Antibody variants against an XRE family transcriptional regulator

The target is an XRE family transcriptional regulator from Chloroflexota, possibly a single domain of it: MNSHLRILIAQKELRERRRLSVRVIAEESGASRSAIERLMNNTIREVPLDDLARLCVWLDCQPGDILRLEPLPEEPAR

The starting antibody Fv, numbered sequentially along each chain, is: VH: QITLKESGPTLVKPTQTLTLTCTFSGFSASDLNLKVSWIRQPPGKALEWLASILGLDRKFNNPSLKSRLTVTKDTSKNQVVLTMTNMDPVDTATYYCARRMFNGHTDEQRFIWGQGTLVTVSS VL: DIQMTQSPSSLSTSVGDRVTITCRASQDIGALLAWYQQKPGKAPKLLIYAADNLESGVASRFSGSGSGTDFTFTISSLQPEDVATYFCQQYSVLSWTFGQGTKLEIK

Predicted starting complex, target first:
């Protein structure tokens, strides 16, 4: 299971022509900063359902748009 | 098909409390993606956002009116309720409820508006 | 509060003319601006969202542009049914604010 949150955030930044820091994401969505950080870094093995729901509502997406079986397109830099 | 309709008194005396109900269909008050807002428009003036209620009990009030406003939902009746205390003649306006359209994968800021209800505050 | 300053406050022009209305935000709102049309006794109708995206079912003569603080709404060729009040809305913060409106009339 992989988190694609970083991809969805990047798409939202492009559409809205603004930057979305973890602080802004937390303030606007209501999701916890810890859950956002772990989902952005694809290091989470569990996610509180309320945090996931708040991100989905804020992004206008479904949970399956964030949590996917396919891996991310490229590896992170060391 | 999504519809919203505002209901409540059309005449309120100064100092009284206004209670308006937004009854809707095509979505549920229990939806996690609930986004219903109250907006008003005084005659001949700009629209003013009052309050919003989102899924998971997130509620937001206009800071300039914060202590006067309460927004709640009734999931059994599929309704959202606005309560506004200490009404004054300057609060005379058309009151709207509106729902943000959800389509699953876009960032569109679409609202579906009720027809509005005029509330007059007068002695 | 983010203030939205809209100009002109009213405009009288002829069928077929190009109409331009502007909004200025008191701070950077990115592209998070919408344009509405409102006819007397009716609820507002969304025309443009995200500064330059045409709402589904809206005529192609309507368009928007801008980002940051300066935004423009255009009707390329005014039609008789376009007589209305037009206003902008920022939604970059939860405390949404609206422009004062531009009353558009035909000579």
């Amino acid at each position: 299971m992989n988190s694609h949150l970083r991809i969805l955030i990047a798409q939202k930044e492009l559409r809205e022509r603004r930057r979305l820091s973890v602080r802004v994401i937390a303030e606007e969505s209501g999701a916890s900063r810890s859950a956002i950080e772990r989902l952005m870094n694809n290091t989470i093995r569990e996610v509180p359902l309320d945090d996931l729901a708040r991100l989905c509502v804020w992004l206008d997406c479904q949970p399956g748009d964030i949590l996917r079986l396919e891996p991310l397109p490229e590896e992170p830099a060391r | 098909q999504i519809t919203l309709k505002e209901s409540g008194p059309t005449l309120v005396k100064p100092t009284q409390t206004l209670t308006l109900t937004c009854t809707f269909s095509g979505f549920s008050a229990s939806d996690l993606n609930l986004k219903v807002s109250w907006i008003r428009q005084p005659p001949g003036k700009a629209l003013e956002w009052l309050a919003s209620i989102l899924g998971l009990d997130r509620k937001f009030n206009n800071p300039s009116l914060k202590s006067r406003l309460t927004v709640t939902k009734d999931t059994s009746k599929n309704q959202v309720v606005l309560t506004m205390t200490n009404m004054d003649p300057v609060d005379t306006a058309t009151y709207y409820c509106a729902r943000r359209m959800f389509n699953g994968h876009t960032d569109e800021q679409r609202f579906i508006w009720g027809q509005g209800t005029l509330v007059t505050v007068s002695s | 509060d983010i203030q939205m300053t809209q100009s002109p406050s009213s405009l009288s022009t002829s069928v077929g003319d190009r109409v331009t209305i502007t909004c200025r935000a008191s701070q950077d709102i990115g592209a998070l601006l919408a344009w509405y049309q409102q006819k007397p006794g009716k609820a507002p109708k969304l025309l443009i969202y995200a500064a330059d995206n045409l709402e589904s079912g809206v005529a192609s003569r309507f368009s928007g542009s801008g980002s940051g603080t300066d935004f423009t709404f255009t009707i390329s060729s005014l039609q008789p049914e376009d007589v209305a009040t037009y206003f902008c809305q920022q939604y970059s913060v939860l405390s949404w604010t609206f422009g004062q409106g531009t009353k558009l009339e035909i000579k």

All structures and outcomes here are computed, so every verdict reflects a predicted interface and not a binding measurement.

Q: With the starting design as the template, what does light L32->K in CDR-L1 do?

A: Predicted affinity falls. The leucine rests against target E16 and R18, whereas the lysine mutant cannot be placed reliably on the target, so its contacts are unknown. A positive charge near R18 may be a poor substitute for nonpolar packing. The template keeps leucine.

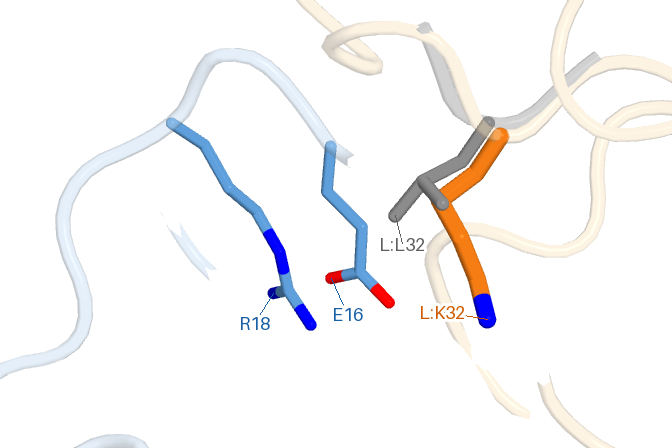
Light L32->K is laid onto the template's pose, with the old side chain gray, the new one orange, and target E16 and R18 blue. These views use one predicted model apiece and draw its polar contacts as dashes; the text counts only contacts that most of the models share.

Q: How does heavy L54->W, in CDR-H2, fare?

A: Predicted affinity rises. The leucine has no lasting contact with the target, while tryptophan just reaches target E28 and V57, and nearby heavy L56 now rests on target A53. The new ring's contacts are light, so it may help partly by settling its loop against the target's helical surface. This mutant becomes the template.

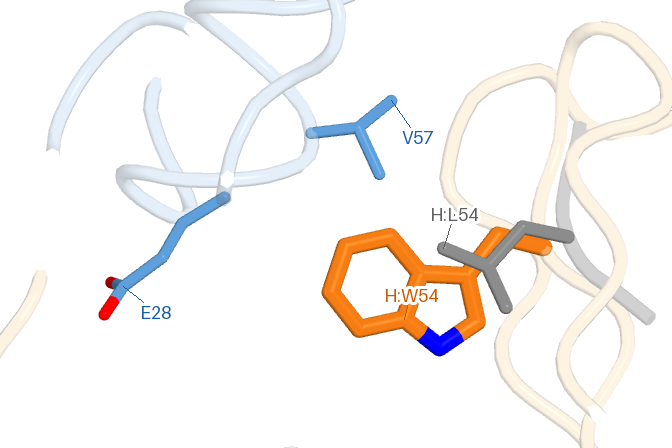
Heavy L54->W is shown with target E28 and V57.

Q: What follows from heavy G104->I in CDR-H3?

A: Predicted affinity rises sharply. Glycine only grazes target D60, C61 and D65, but isoleucine packs against C61. Elsewhere, heavy K35 gains a salt bridge to target D60, and heavy W54 and L56 both close onto target V57. A branched nonpolar side chain plausibly fills empty space and stiffens the loop, seating the heavy chain more snugly. The mutation joins heavy W54 in the template.

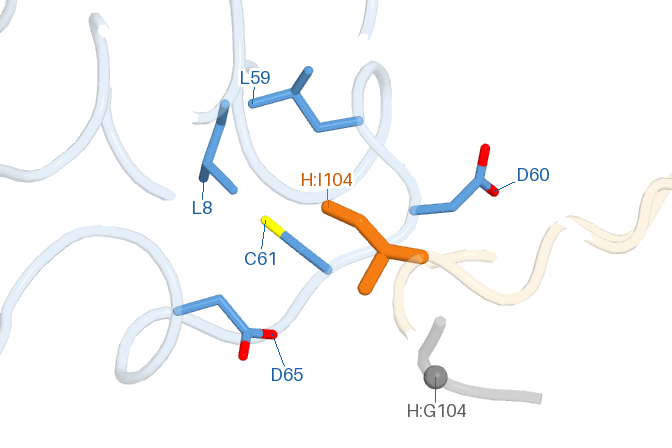
Heavy G104->I appears among target L8, L59, D60, C61 and D65, with the old binder laid onto the new pose.

Q: What is the effect of heavy R58->L in CDR-H2?

A: It lowers predicted affinity. Arginine donates hydrogen bonds to the backbone of target E28 and S29, at the end of a helix. Leucine is shorter, has no side-chain donor, and merely brushes target S29 and R54. Losing those bonds is the likely cost, and arginine stays.

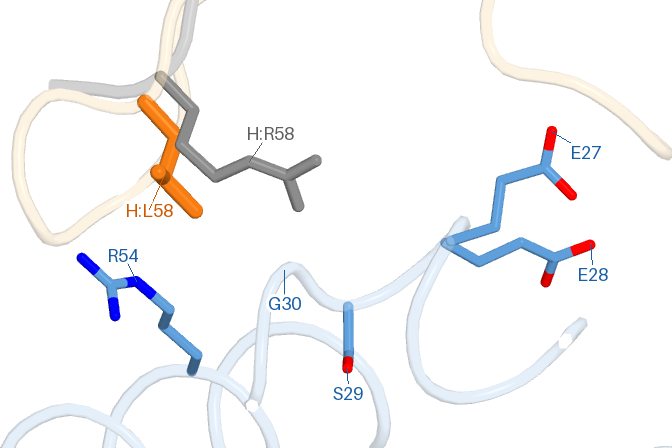
Heavy R58->L is shown with target E27, E28, S29, G30 and R54.

Q: How does the CDR-H3 mutant heavy F102->E compare with the template?

A: Its predicted affinity is lower. Phenylalanine lies against target R15 and D60. Glutamate forms a salt bridge with target K12 and a backbone hydrogen bond to D60, but sits near the like charge of target E16. Heavy N33 gains a hydrogen bond to D60 and heavy I104 meets target D65, while heavy K35 loses its salt bridge to D60. The additions apparently fail to repay the lost packing and the disturbed charge pairing, so phenylalanine is retained.

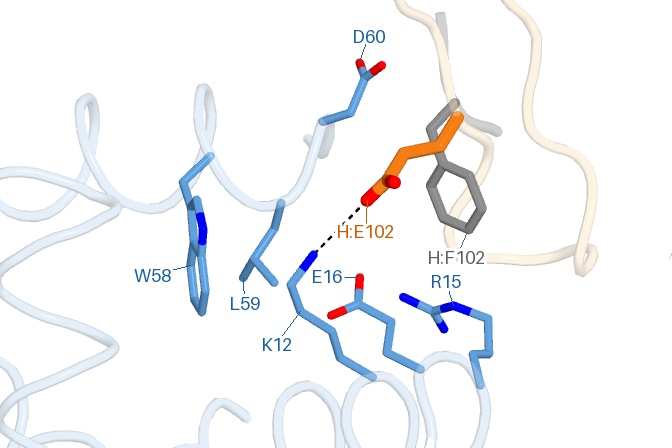
Heavy F102->E is drawn with target K12, R15, E16, W58, L59 and D60.

Q: What happens with light L32->H in CDR-L1?

A: Predicted affinity falls steeply. Histidine keeps leucine's contact with target E16 but not with R18. Neighboring light A31 loses its backbone hydrogen bond to E16 and its packing on target R17, and heavy L56 leaves target V57. Together with the lysine result, this suggests that the loop needs a nonpolar side chain here to lie along the carbon stems of the target's charged residues. Leucine remains.

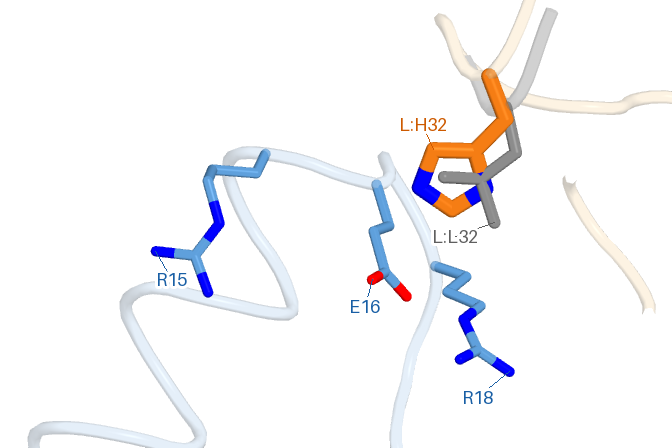
Light L32->H is shown with target R15, E16 and R18.

Q: One position earlier in that loop, what does light A31->D do?

A: Predicted affinity drops. Alanine bonds backbone to backbone with target E16 and leans on R17, whereas aspartate holds no stable contact. Light D28 picks up packing on R17, heavy L56 leaves target V57, and heavy R58 trades its bonds to target E28 and S29 for a bond to the E27 backbone and contact with G30. Repulsion from E16 may push the loop away and shift the binder. The template keeps alanine.

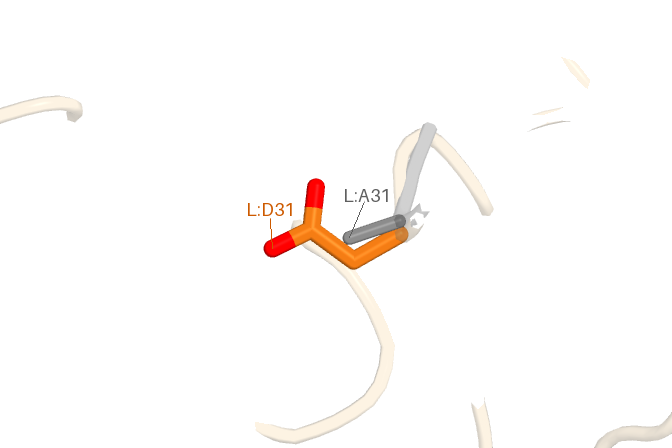
Light A31->D is shown with the old binder laid onto the new pose and no target residue near enough to draw.

Q: What comes of light V93->P in CDR-L3?

A: Predicted affinity goes up. Valine makes no consistent contact, but proline sits against target E28. Heavy R58 adds a hydrogen bond to the backbone of target E27 and packs against S29 and G30, although heavy L56 loses target V57. The rigid ring may hold the loop in a shape that suits this helix end. Proline enters the template alongside heavy W54 and I104.

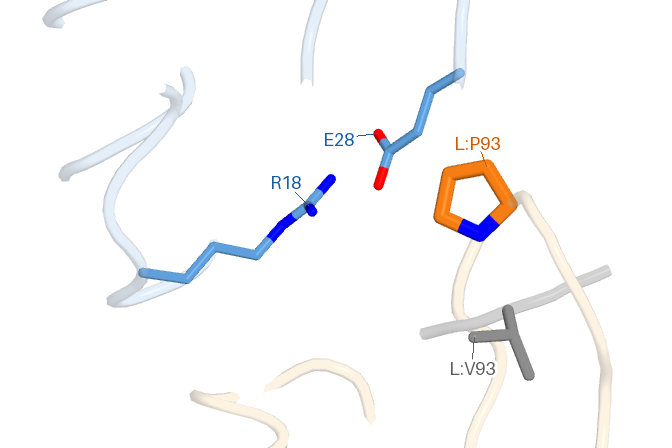
Light V93->P appears with target R18 and E28.

Q: How does the template respond to heavy H105->Y in CDR-H3?

A: Predicted affinity is about unchanged. Histidine only skims target D65, while tyrosine packs against it and forms a hydrogen bond, and heavy I104 gains contact with target D60. The added contacts do not explain the flat result, though the new bond may simply replace one to water. The mutation is not carried forward.

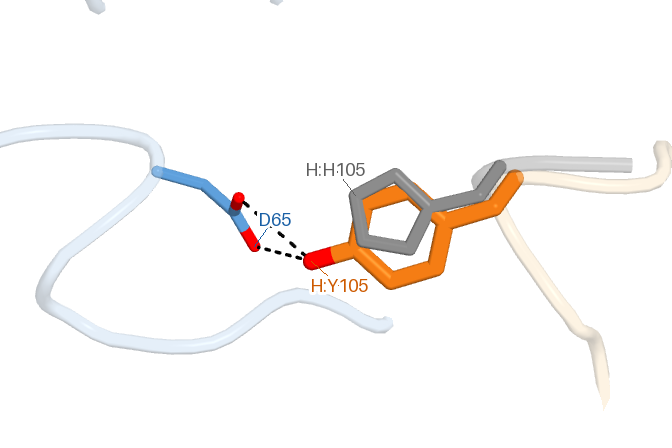
Heavy H105->Y is shown with target D65.

Q: What does light L94->R, in CDR-L3, do to the prediction?

A: Predicted affinity stays roughly level. Both side chains lie against target E27 and E28, and arginine adds a salt bridge to E27. Pairing charges means stripping some water from each, which may cancel the benefit. The template keeps leucine.

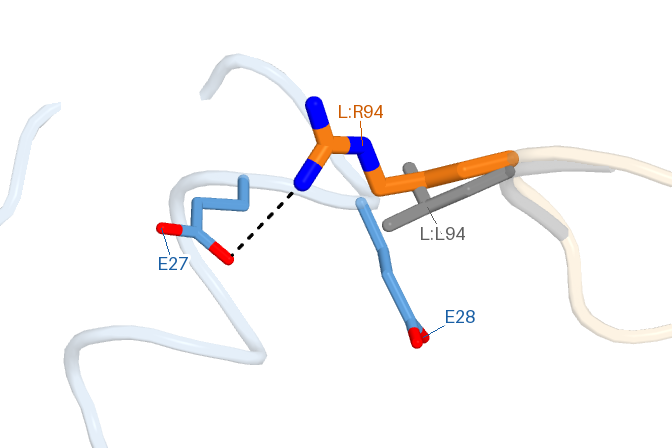
Light L94->R is drawn with target E27 and E28.

Q: What is the result of heavy L32->Q in CDR-H1?

A: There is little change in predicted affinity. Leucine and glutamine each make only glancing contact with target V57, so there seems to be little to gain or lose. The template is left as it is.

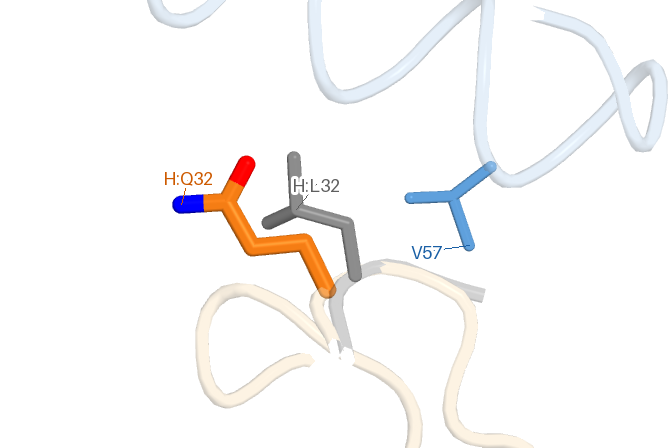
Heavy L32->Q appears with target V57.

Q: Where does heavy L56->R, in CDR-H2, leave the design?

A: At about the same predicted affinity. Leucine's packing on target A53 and R54 gives way to a salt bridge with target D50, and heavy D57 pairs with R54. Meanwhile, heavy R58 loses its bond to target E28 and its contact with S29, and heavy R100 loses a salt bridge to target D60. Gains and losses appear to balance, and leucine stays.

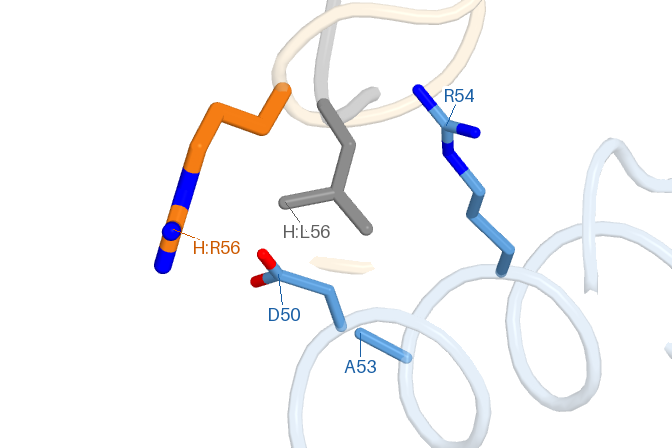
Heavy L56->R is shown with target D50, A53 and R54.

Q: How does light A31->S fare in CDR-L1?

A: Predicted affinity hardly moves. Serine preserves the main-chain hydrogen bond with target E16 and the contact with R17. In place of alanine's packing on E16, it hydrogen bonds to the backbone of target R15 and E16, apparently an even exchange. Alanine is retained.

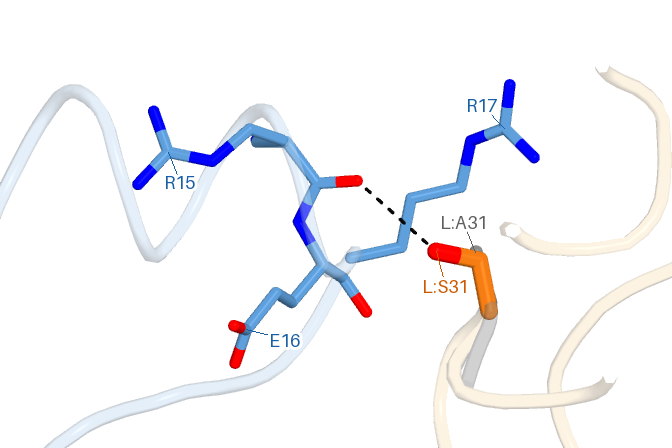
Light A31->S is drawn with target R15, E16 and R17.

Q: What happens with light S92->I in CDR-L3?

A: The mutant roughly matches the template in predicted affinity. Serine grazes target E28, whereas isoleucine rests on target R18, and heavy L56 regains target V57. However, heavy R58 lets go of the target's E27 backbone and G30, and light L94 also leaves E27. Packing seems to be redistributed without net gain, so serine stays.

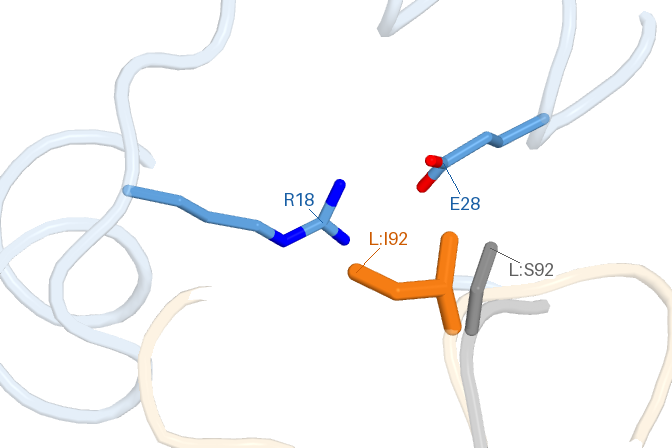
Light S92->I appears with target R18 and E28.

Q: What does light A31->T do in CDR-L1?

A: Predicted affinity holds about steady. Threonine keeps alanine's main-chain bond with target E16 and its packing on E16 and R17. It adds a hydrogen bond to the backbone of target R15, and heavy I104 meets target D60. As with serine, a small uncharged residue seems to fit without profiting from its hydroxyl. The template is unchanged.

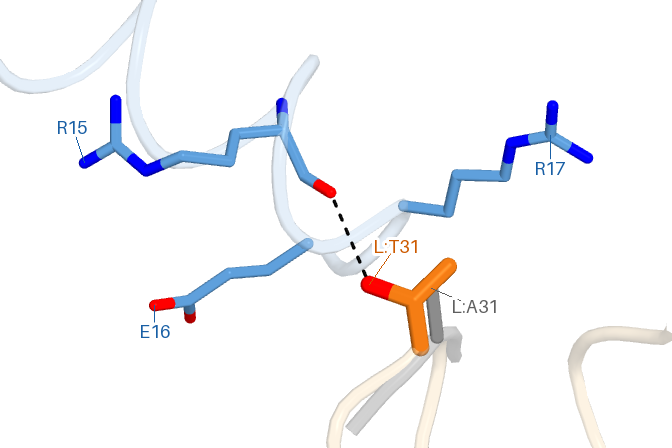
Light A31->T is shown with target R15, E16 and R17.

The best design of the series carries heavy L54->W + heavy G104->I + light V93->P. Its predicted affinity is far above that of the start, and its interface is modelled with confidence.

Its sequence is: VH: QITLKESGPTLVKPTQTLTLTCTFSGFSASDLNLKVSWIRQPPGKALEWLASIWGLDRKFNNPSLKSRLTVTKDTSKNQVVLTMTNMDPVDTATYYCARRMFNIHTDEQRFIWGQGTLVTVSS VL: DIQMTQSPSSLSTSVGDRVTITCRASQDIGALLAWYQQKPGKAPKLLIYAADNLESGVASRFSGSGSGTDFTFTISSLQPEDVATYFCQQYSPLSWTFGQGTKLEIK

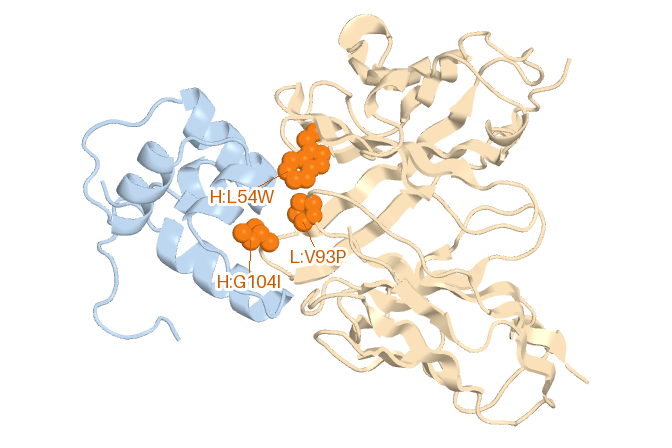
The whole final complex shows the target in pale blue, the binder in pale orange, and the side chains that differ from the start as orange spheres.

Although this target surface is rich in charges, the predictions favor nonpolar packing supported by hydrogen bonds to the target's backbone. On the heavy chain, they favor isoleucine at 104 against target C61, the largest gain, along with tryptophan at 54 against target V57 and W58, phenylalanine at 102 against target R15 and D60, and arginine at 58 to reach the backbone of target E27 and E28. Heavy K35 and R100 pair with target D60, and heavy D107 with target R15, though no mutant tests these residues directly.

On the light chain, the predictions favor leucine at 32 against target E16 and R18, proline at 93 against target E28, and a small uncharged residue at 31 that preserves the backbone bond to target E16.

They disfavor lysine or histidine at light 32, an acidic side chain near target E16 at light 31 or heavy 102, and leucine at heavy 58. Extra salt bridges or hydrogen bonds from heavy 56, heavy 105 or light 94 are tolerated but leave predicted affinity about where it is.